Interviewer: What are the two proteins, starting with the target?

Designer: The target is a bacterial DUF86 domain-containing protein, possibly one domain of a longer chain: MNDRIRKSFLDIISASEEINDFVKDKTFSEFEQSRLLQKALEREFEIVGEALYRIKRIDEEILASVSEYQRIIGFRNILAHGYDIIDERLVWDAVTKHLPVLIKEINHILTT

The binder is a nanobody, numbered simply along the chain shown. The starting design is: EVQLVESGGGLVQAGGSLRLSCVASGITIEDQLLAWYRQPPGNERDWVATIYKGKTVYADSVKGRFTVSRDNAKNTLYLQMNSLEPEDTATYYCWDWFEDIWGQGTLVTVSS

Predicted structure:
């Protein structure tokens, strides 16, 4: 595995673990009421999406086993270009439904 | 069953225009995050534009030339493509974030 790709996968896991720590034991209602938490997660997702985009540019074939990569890169594109399009429902959906799948698939890549 | 069906593709000369449609069934598109993607021949699927809650964001390569809109009464998403260039040749797909469903695509060929 290319060293830049491996570092990018590790960056994704690190940011994802921070996201999980930030939302631990939180409800959607609590998330919805916290602008600080919303901004922190948006920033973490920019990090995750940018790292996936770097991997895509280097060797997109390695992402064949990362089922969520186009979705998360797409989310990063929205964050980078669509200033007011992002809301708490979209971010929470990304955290609760898509991030766990991403983490599992990347950890599998890193351990094999 | 939730479905997205694209139509309106075809052959057009450079500088021309086309309007693509994406008709949804099984969901109401009004509150959905919907996106257009395109896959050039032999290449990966690329993000084109997103619409959510009446706000739109575009990839830099299509900004100013493409416009996304929706007609909630017809449950239809549109992509108006103006000033088409040969590099816009691709199969165009619509996609729903929350349902994670893709249409089957409609082919656009732009000749010089």
């Amino acid at each position: 595995m290319n060293d830049r790709i491996r570092k990018s996968f590790l960056d994704i896991i690190s940011a994802s673990e921070e996201i999980n720590d930030f939302v631990k034991d939180k409800t959607f209602s609590e998330f919805e009421q916290s602008r600080l938490l919303q901004k922190a997660l948006e920033r973490e997702f920019e990090i995750v999406g940018e790292a996936l985009y770097r991997i895509k540019r280097i060797d997109e074939e390695i992402l064949a086993s990362v089922s969520e990569y186009q979705r998360i890169i797409g989310f990063r594109n929205i964050l980078a270009h669509g200033y007011d399009i992002i809301d708490e429902r979209l971010v929470w959906d990304a955290v609760t439904k898509h991030l766990p799948v991403l983490i599992k698939e990347i950890n599998h890549i890193l351990t094999t | 069953e939730v479905q997205l069906v694209e139509s309106g593709g075809g052959l057009v000369q450079a500088g021309g225009s086309l309007r693509l449609s994406c008709v949804a069934s099984g969901i109401t598109i009004e509150d959905q995050l919907l996106a257009w993607y395109r896959q050039p021949p032999g290449n990966e699927r690329d993000w084109v534009a997103t619409i959510y809650k009446g706000k739109t964001v575009y990839a830099d390569s299509v900004k100013g030339r493409f416009t996304v809109s929706r007609d909630n009464a017809k449950n239809t998403l549109y992509l108006q493509m103006n000033s088409l260039e040969p590099e816009d040749t691709a199969t165009y797909y619509c996609w729903d974030w929350f349902e994670d469903i893709w249409g089957q695509g409609t082919l656009v060929t732009v000749s010089s």

Interviewer: Where does it sit?

Designer: On a surface made of target helices and the loop after them. The helices offer a greasy patch (Phe75, Ile78, Leu90, Ala94) beside positive charges (Lys56, Arg57, Arg71). The loop offers Ile85 between two acids, Asp84 and Asp87. In the starting model, the binder's CDR3 lies over the patch and Arg71, while its CDR2 lies along the loop. These structures and outcomes are all computed; no experiment has tested them.

Interviewer: Take Thr50Val, in CDR2. Thr50 packs against the target's Ile78. Would the variant be a stronger or a weaker candidate for binding?

Designer: Neither; it is predicted to be equivalent, so the running best is still the starting design. Val50 keeps the contact with Ile78, and the binder's Val57 also reaches Ile85. Thr and Val are similar in size, which probably explains the small effect.

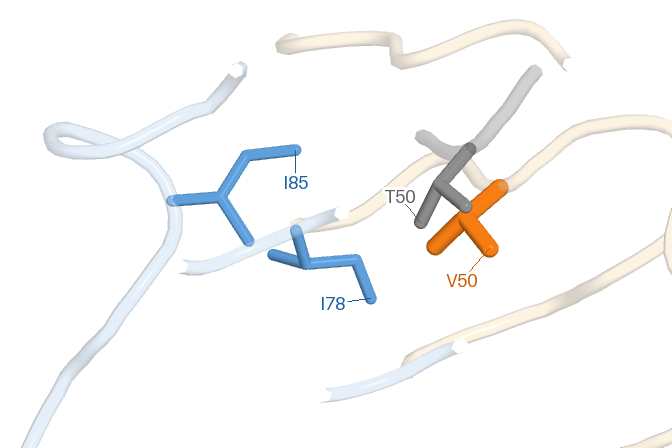
Thr50Val in close-up, with the old side chain gray, the new one orange, and the target's Ile78 and Ile85 blue. Only one of the repeated predictions is pictured each time, with dashes for its possible hydrogen bonds; some don't hold up in repeat predictions, and the text doesn't count them.

Interviewer: Next is Tyr58Pro, also in CDR2, where Tyr58 has no steady contact with the target. Does the edit make the modelled association less stable?

Designer: No, predicted stability is about the same, and the running best is unchanged. Pro58 has no steady contact either, so there is little at the interface to gain or lose.

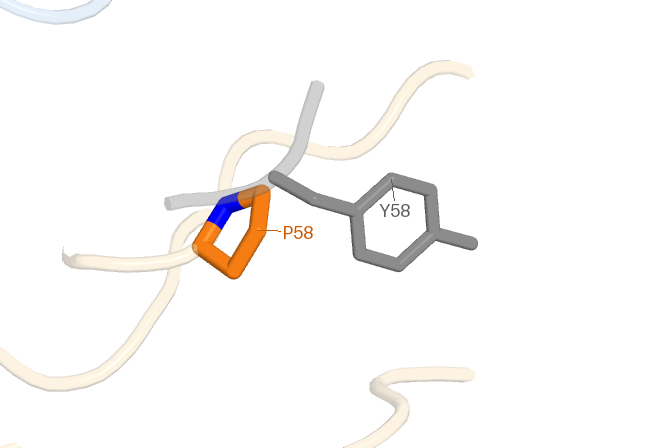
Tyr58Pro in close-up, with no target residue near enough to be drawn.

Interviewer: Phe98Glu, in CDR3. Phe98 packs on the target's Arg89 and Asp93. True or false: the edit would cost the binder some of its predicted binding?

Designer: False; predicted binding is retained, though not improved, so the running best stands. Glu98 gives up that packing, but its backbone hydrogen-bonds to Arg71. Nearby, Trp97 loses Phe75, Ala94 and its hydrogen bond to Asp93, while Trp47 gains His81 and Trp102 gains Gln70. The gains and losses may roughly cancel.

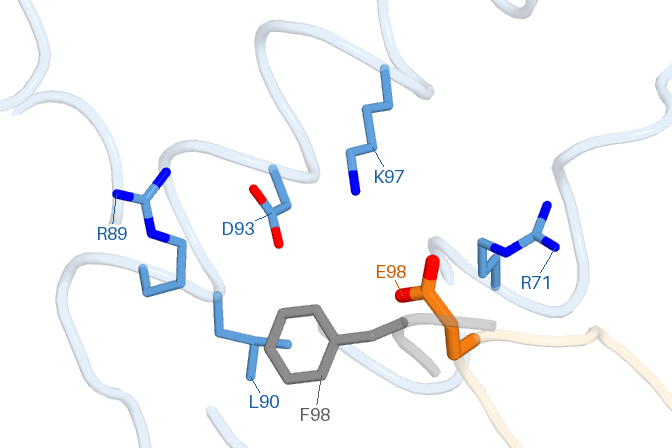
Phe98Glu in close-up, beside the target's Arg71, Arg89, Leu90, Asp93 and Lys97.

Interviewer: Val57Ile, in CDR2. Val57 packs on His81 and Gly82 of the target. Stronger or weaker?

Designer: Neither, by the prediction; the two look equivalent, and the running best stays. Ile57 keeps His81 and swaps Gly82 for Ile78. One greasy side chain replaces another, which likely explains the tie.

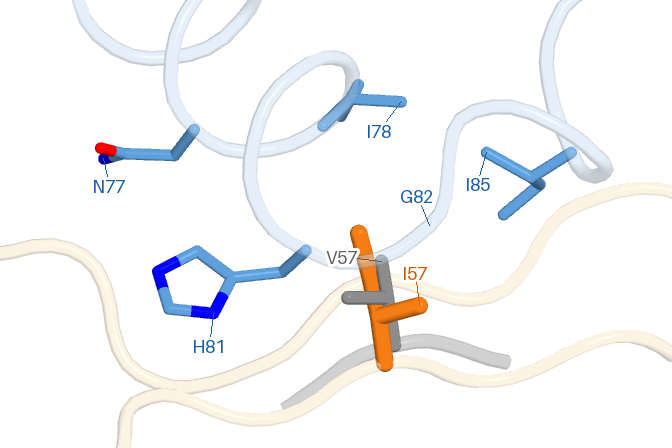
Val57Ile in close-up, beside the target's Asn77, Ile78, His81, Gly82 and Ile85.

Interviewer: Trp97Lys, in CDR3. Trp97 packs on Arg71, Phe75, Leu90, Ala94 and His98, and hydrogen-bonds to Arg71 and Asp93. Is the modelled association less stable with Lys?

Designer: Yes, much less stable by prediction, and the edit is dropped. The model can't place this variant on the target with any confidence, so there are no new contacts to read. A plausible reason is that Lys lacks the broad aromatic surface that covers the greasy patch, and brings a positive charge near Arg71.

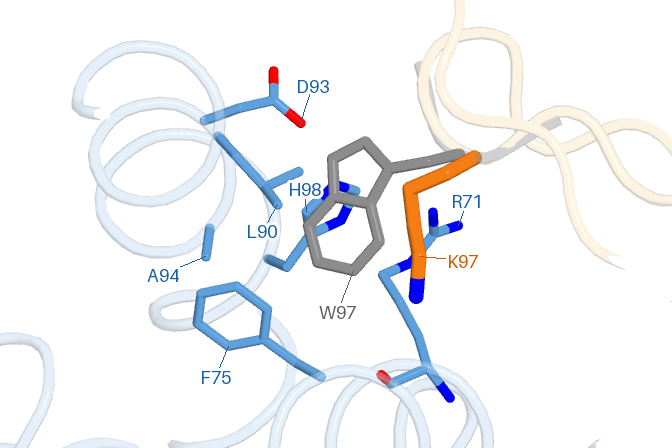
Trp97Lys, with the variant laid onto the earlier design's pose, beside the target's Arg71, Phe75, Leu90, Asp93, Ala94 and His98.

Interviewer: Tyr52Arg, in CDR2. Tyr52 packs on Ile85 and Asp87 and hydrogen-bonds to Asp87. True or false: Arg would cost some predicted binding?

Designer: False; predicted binding holds level, and the running best is unchanged. Arg52 forms a salt bridge with Asp87 but loses Ile85 and sits near the target's Arg89, a like charge. The new attraction may offset what is lost.

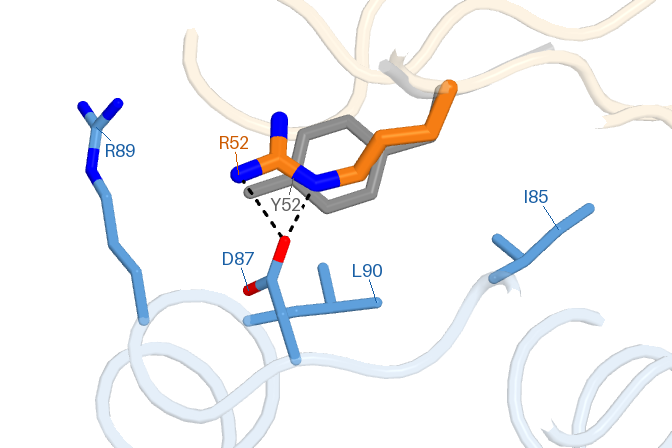
Tyr52Arg in close-up, beside the target's Ile85, Asp87, Arg89 and Leu90.

Interviewer: And Tyr52His, at the same position with the same starting contacts?

Designer: Weaker, the prediction says, so Tyr52 stays in the running best. His52 still packs on Ile85 and hydrogen-bonds to Asp87, but no longer packs on Asp87. Its smaller ring probably covers less of the loop, without the full charge that Arg brings.

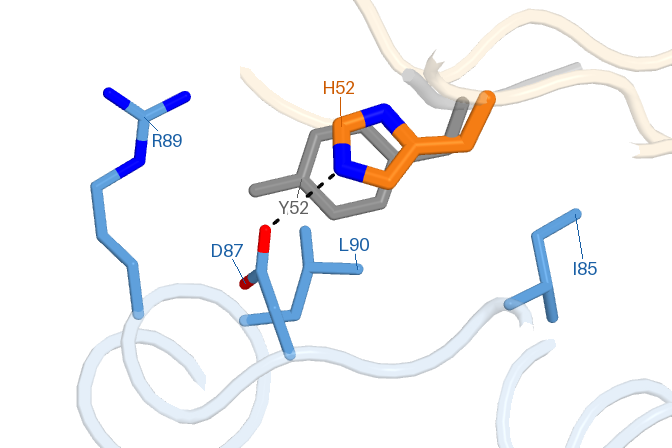
Tyr52His in close-up, beside the target's Ile85, Asp87, Arg89 and Leu90.

Interviewer: Now three edits together: Val57Phe, Trp97Tyr and Asp100Pro. Val57 and Trp97 we have met; Asp100, in CDR3, packs on Arg71 and forms a salt bridge with it. Is the association less stable?

Designer: Yes, it is predicted to be less stable, and none of the three is kept. The binder shifts on the target. Phe57 holds the old Val57 contacts, Tyr97 loses Ala94, His98 and Asp93, and Pro100 packs on Arg71 without the salt bridge. The smaller aromatic and the missing charge are both plausible causes, but the design can't separate them.

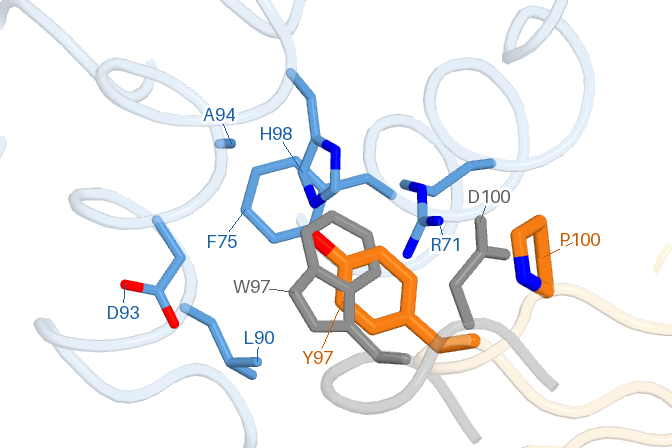
Trp97Tyr and Asp100Pro in close-up, beside the target's Arg71, Phe75, Leu90, Asp93, Ala94 and His98.

Interviewer: Another trio, all in CDR3: Trp95Arg, Phe98Trp and Asp100Ala. Trp95 packs on Arg71, Phe98 on Arg89 and Asp93, and Asp100 has its salt bridge to Arg71. True or false: this costs predicted binding?

Designer: True, and the predicted loss is large; the running best stays. No trustworthy placement comes out of the model. Arg95 would put a positive charge where Trp95 meets Arg71, and Ala100 removes the negative one, so repulsion is a reasonable suspect. The share of each edit is unknown.

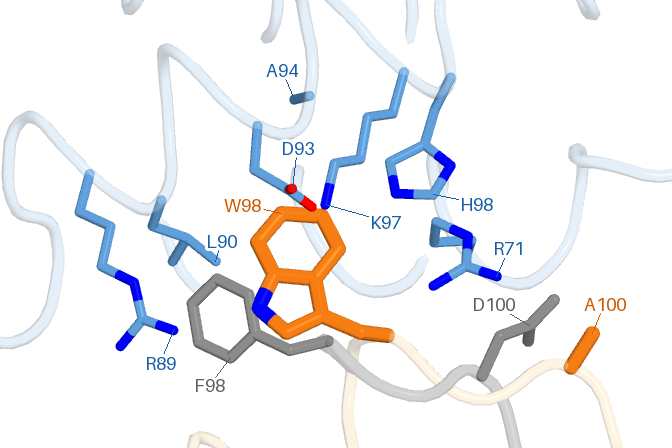
Phe98Trp and Asp100Ala, with the variant laid onto the earlier design's pose, beside the target's Arg71, Arg89, Leu90, Asp93, Ala94, Lys97 and His98.

Interviewer: Thr50Val returns, with Tyr52Glu and Phe98Arg. The old residues touch Ile78, then Ile85 and Asp87, then Arg89 and Asp93. Stronger or weaker?

Designer: Far weaker, by prediction, and all three are dropped. Again the binder can't be placed reliably. Thr50Val is neutral alone, so suspicion falls on the other two or on the combination. Glu52 would bring a negative charge towards Asp87, which is likely unfavorable.

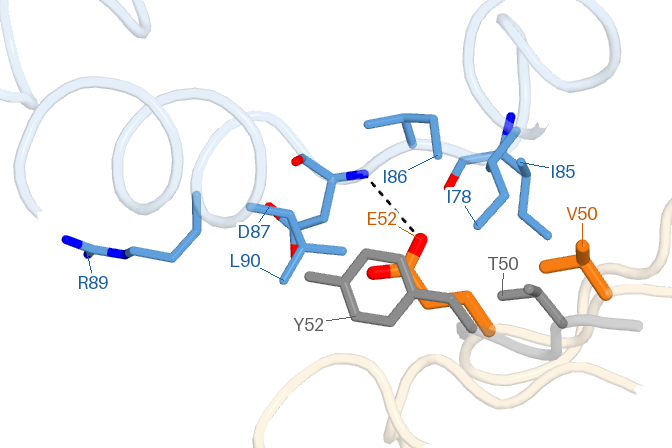
Tyr52Glu and Thr50Val in close-up, beside the target's Ile78, Ile85, Ile86, Asp87, Arg89 and Leu90.

Interviewer: Leu33Phe in CDR1, Tyr58Pro in CDR2 and Asn for Asp100 in CDR3. Leu33 packs on Leu90, Tyr58 has no steady contact, and Asp100 is salt-bridged to Arg71. Is the association less stable?

Designer: No, it is predicted to be more stable, and this design, with all three edits, becomes the running best. Phe33 packs on Ile78 as well as Leu90. Asn100 loses the salt bridge, but its side chain hydrogen-bonds to the backbone of Ser67. Pro58 lightly meets His81 and Tyr83. The larger greasy side chain at 33 may help, but credit can't be divided.

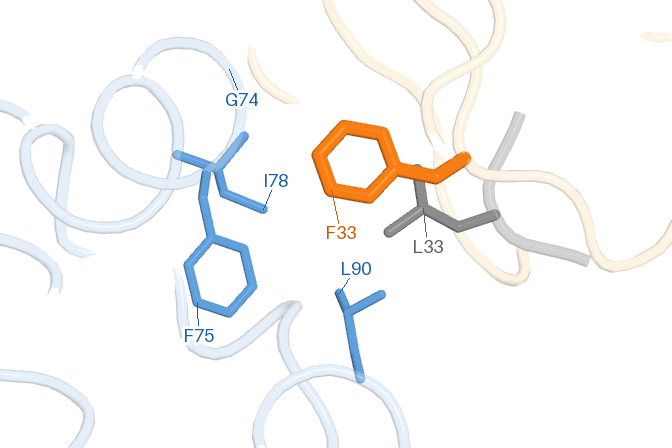
Leu33Phe in close-up, beside the target's Gly74, Phe75, Ile78 and Leu90.

Interviewer: From there, Pro58Gly. Pro58 only grazes His81 and Tyr83. True or false: Gly costs predicted binding?

Designer: True, some is predicted to be lost, so Pro58 stays. Gly58 grazes His81 alone. With so little contact at stake, the cause may be Gly's extra flexibility in the loop.

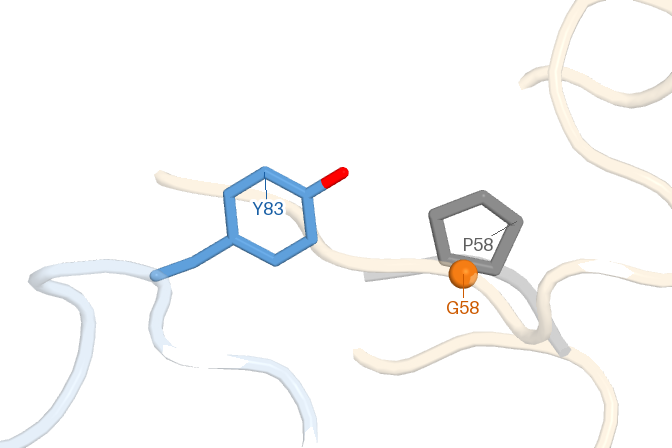
Pro58Gly in close-up, beside the target's Tyr83.

Interviewer: And Pro58Thr, against the same light contacts?

Designer: Much weaker, by prediction, and Pro58 stays again. Thr58 also keeps only His81, and neighboring Val57 loses its packing on Ile78. Thr too lacks proline's rigidity, but these contacts don't explain so large a drop.

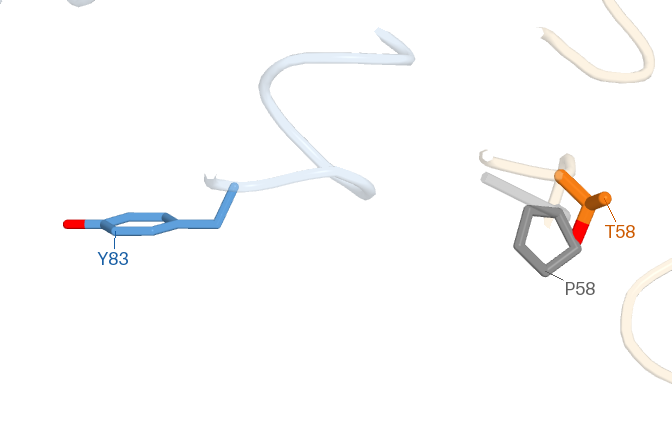
Pro58Thr in close-up, beside the target's Tyr83.

Interviewer: Leu34Met, in CDR1, where Leu34 has no steady target contact. Does it make the association less stable?

Designer: No, the association is predicted to be more stable, and the design with Met34 becomes the running best. Met34 doesn't touch the target steadily either, so the contacts don't explain the gain.

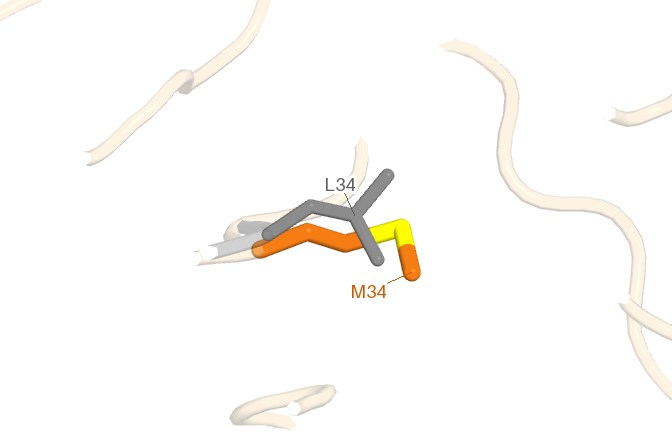
Leu34Met in close-up, with no target residue near enough to be drawn.

Interviewer: Thr56Met and Pro58Tyr in CDR2, with Phe98Lys in CDR3. Thr56 grazes Ile85, Pro58 grazes His81, and Phe98 now packs on Leu90 with a backbone hydrogen bond to Arg71. True or false: predicted binding is lost?

Designer: True, it is predicted to fall, and the running best stands. Met56 grazes Ile85 as before, Tyr58 has no steady contact, and Lys98 keeps the backbone bond but not Leu90. Losing that greasy contact may matter, though the trio leaves the blame shared.

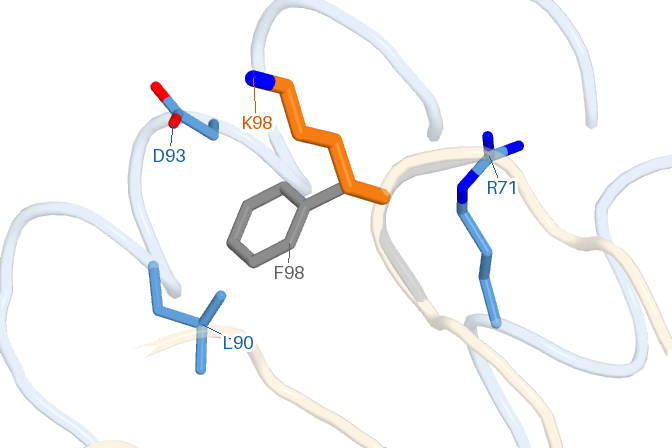
Phe98Lys in close-up, beside the target's Arg71, Leu90 and Asp93.

Interviewer: Tyr52Leu and Ala59Leu in CDR2, with Asn100Asp in CDR3. Tyr52 packs on Ile85, Asp87 and Leu90 and hydrogen-bonds to Asp87; Ala59 touches nothing steadily; Asn100 bonds to the Ser67 backbone and packs on Arg71. Stronger or weaker?

Designer: Far weaker, the model predicts, so none is carried forward. Leu52 keeps only Ile85, and Leu59 makes no steady contact. Asp100 regains the salt bridge to Arg71 but loses Ser67 and sits near Glu68, a like charge. Leu can't replace Tyr's polar bond to Asp87, one likely factor among several.

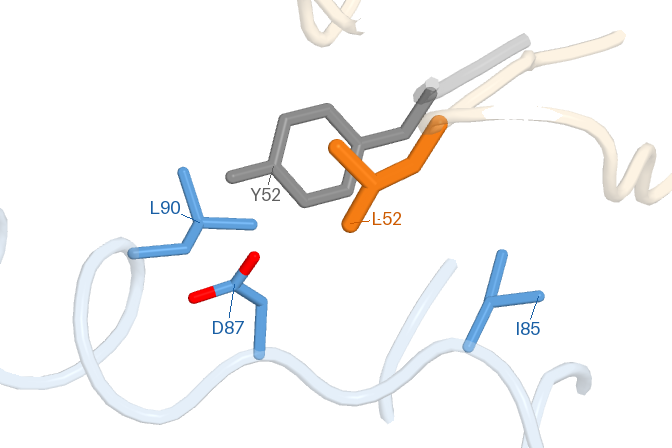
Tyr52Leu in close-up, beside the target's Ile85, Asp87 and Leu90.

Interviewer: Gln32His, in CDR1, where Gln32 has no steady contact. Is the association less stable?

Designer: No, it is predicted to be more stable, and the design with His32 becomes the running best. His32 makes no steady contact either, so the interface offers no explanation.

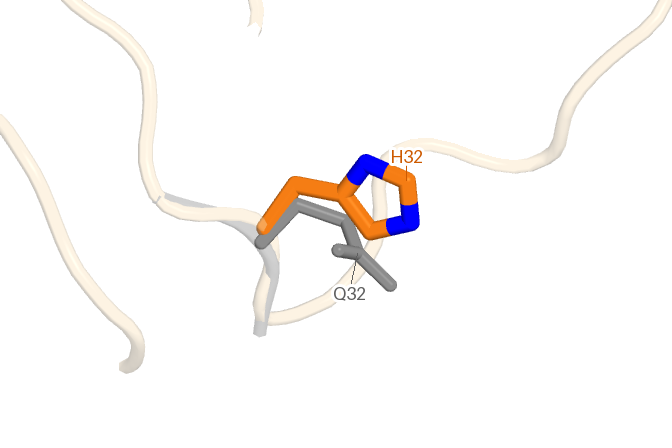
Gln32His in close-up, with no target residue near enough to be drawn.

Interviewer: Which design is best overall?

Designer: That last one, carrying Gln32His, Leu33Phe, Leu34Met, Tyr58Pro and Asp100Asn. It is predicted to be a far better binder than the starting design: EVQLVESGGGLVQAGGSLRLSCVASGITIEDHFMAWYRQPPGNERDWVATIYKGKTVPADSVKGRFTVSRDNAKNTLYLQMNSLEPEDTATYYCWDWFENIWGQGTLVTVSS

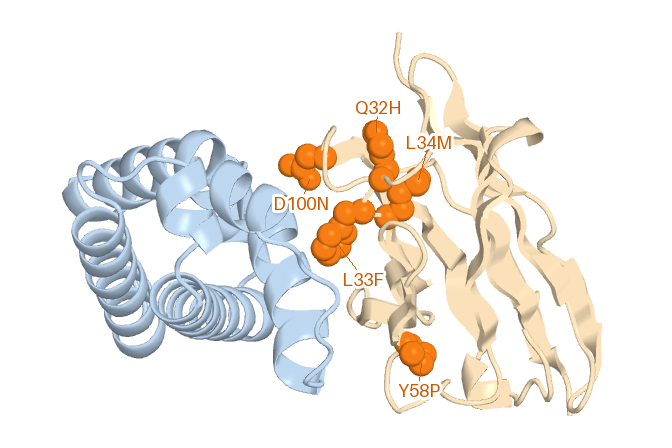
The whole final complex, with the target pale blue, the binder pale orange, and the side chains that differ from the start shown as orange spheres.

Interviewer: So what does this target want from a binder?

Designer: The predictions favor a broad aromatic over the greasy patch. Trp97 fills that role: Lys fails badly there, and Tyr appears only in a weaker trio. Phe33 adds greasy contact with Phe75, Ile78 and Leu90, though its gain arrived alongside Pro58 and Asn100.

At the loop, position 52 should answer Asp87. Tyr does so while also packing on Ile85; Arg matches it in the starting design, and His is weaker. Glu and Leu appear only in much weaker trios. Lys53 adds a salt bridge to Asp87.

Beside them, small greasy contacts suffice: Thr or Val at 50, Val or Ile at 57. Pro58 is favored over Gly and Thr in the improved design, though it merely equals Tyr in the original.

Near Arg71, the model favors keeping Trp95 and avoiding added positive charge. Asn100 belongs to the improved trio, but its own effect is unproven. Phe98 is a sensible default, with Glu tolerated at the start. Finally, His32 and Met34 are predicted to help without touching the target, so positions behind the interface deserve a look too.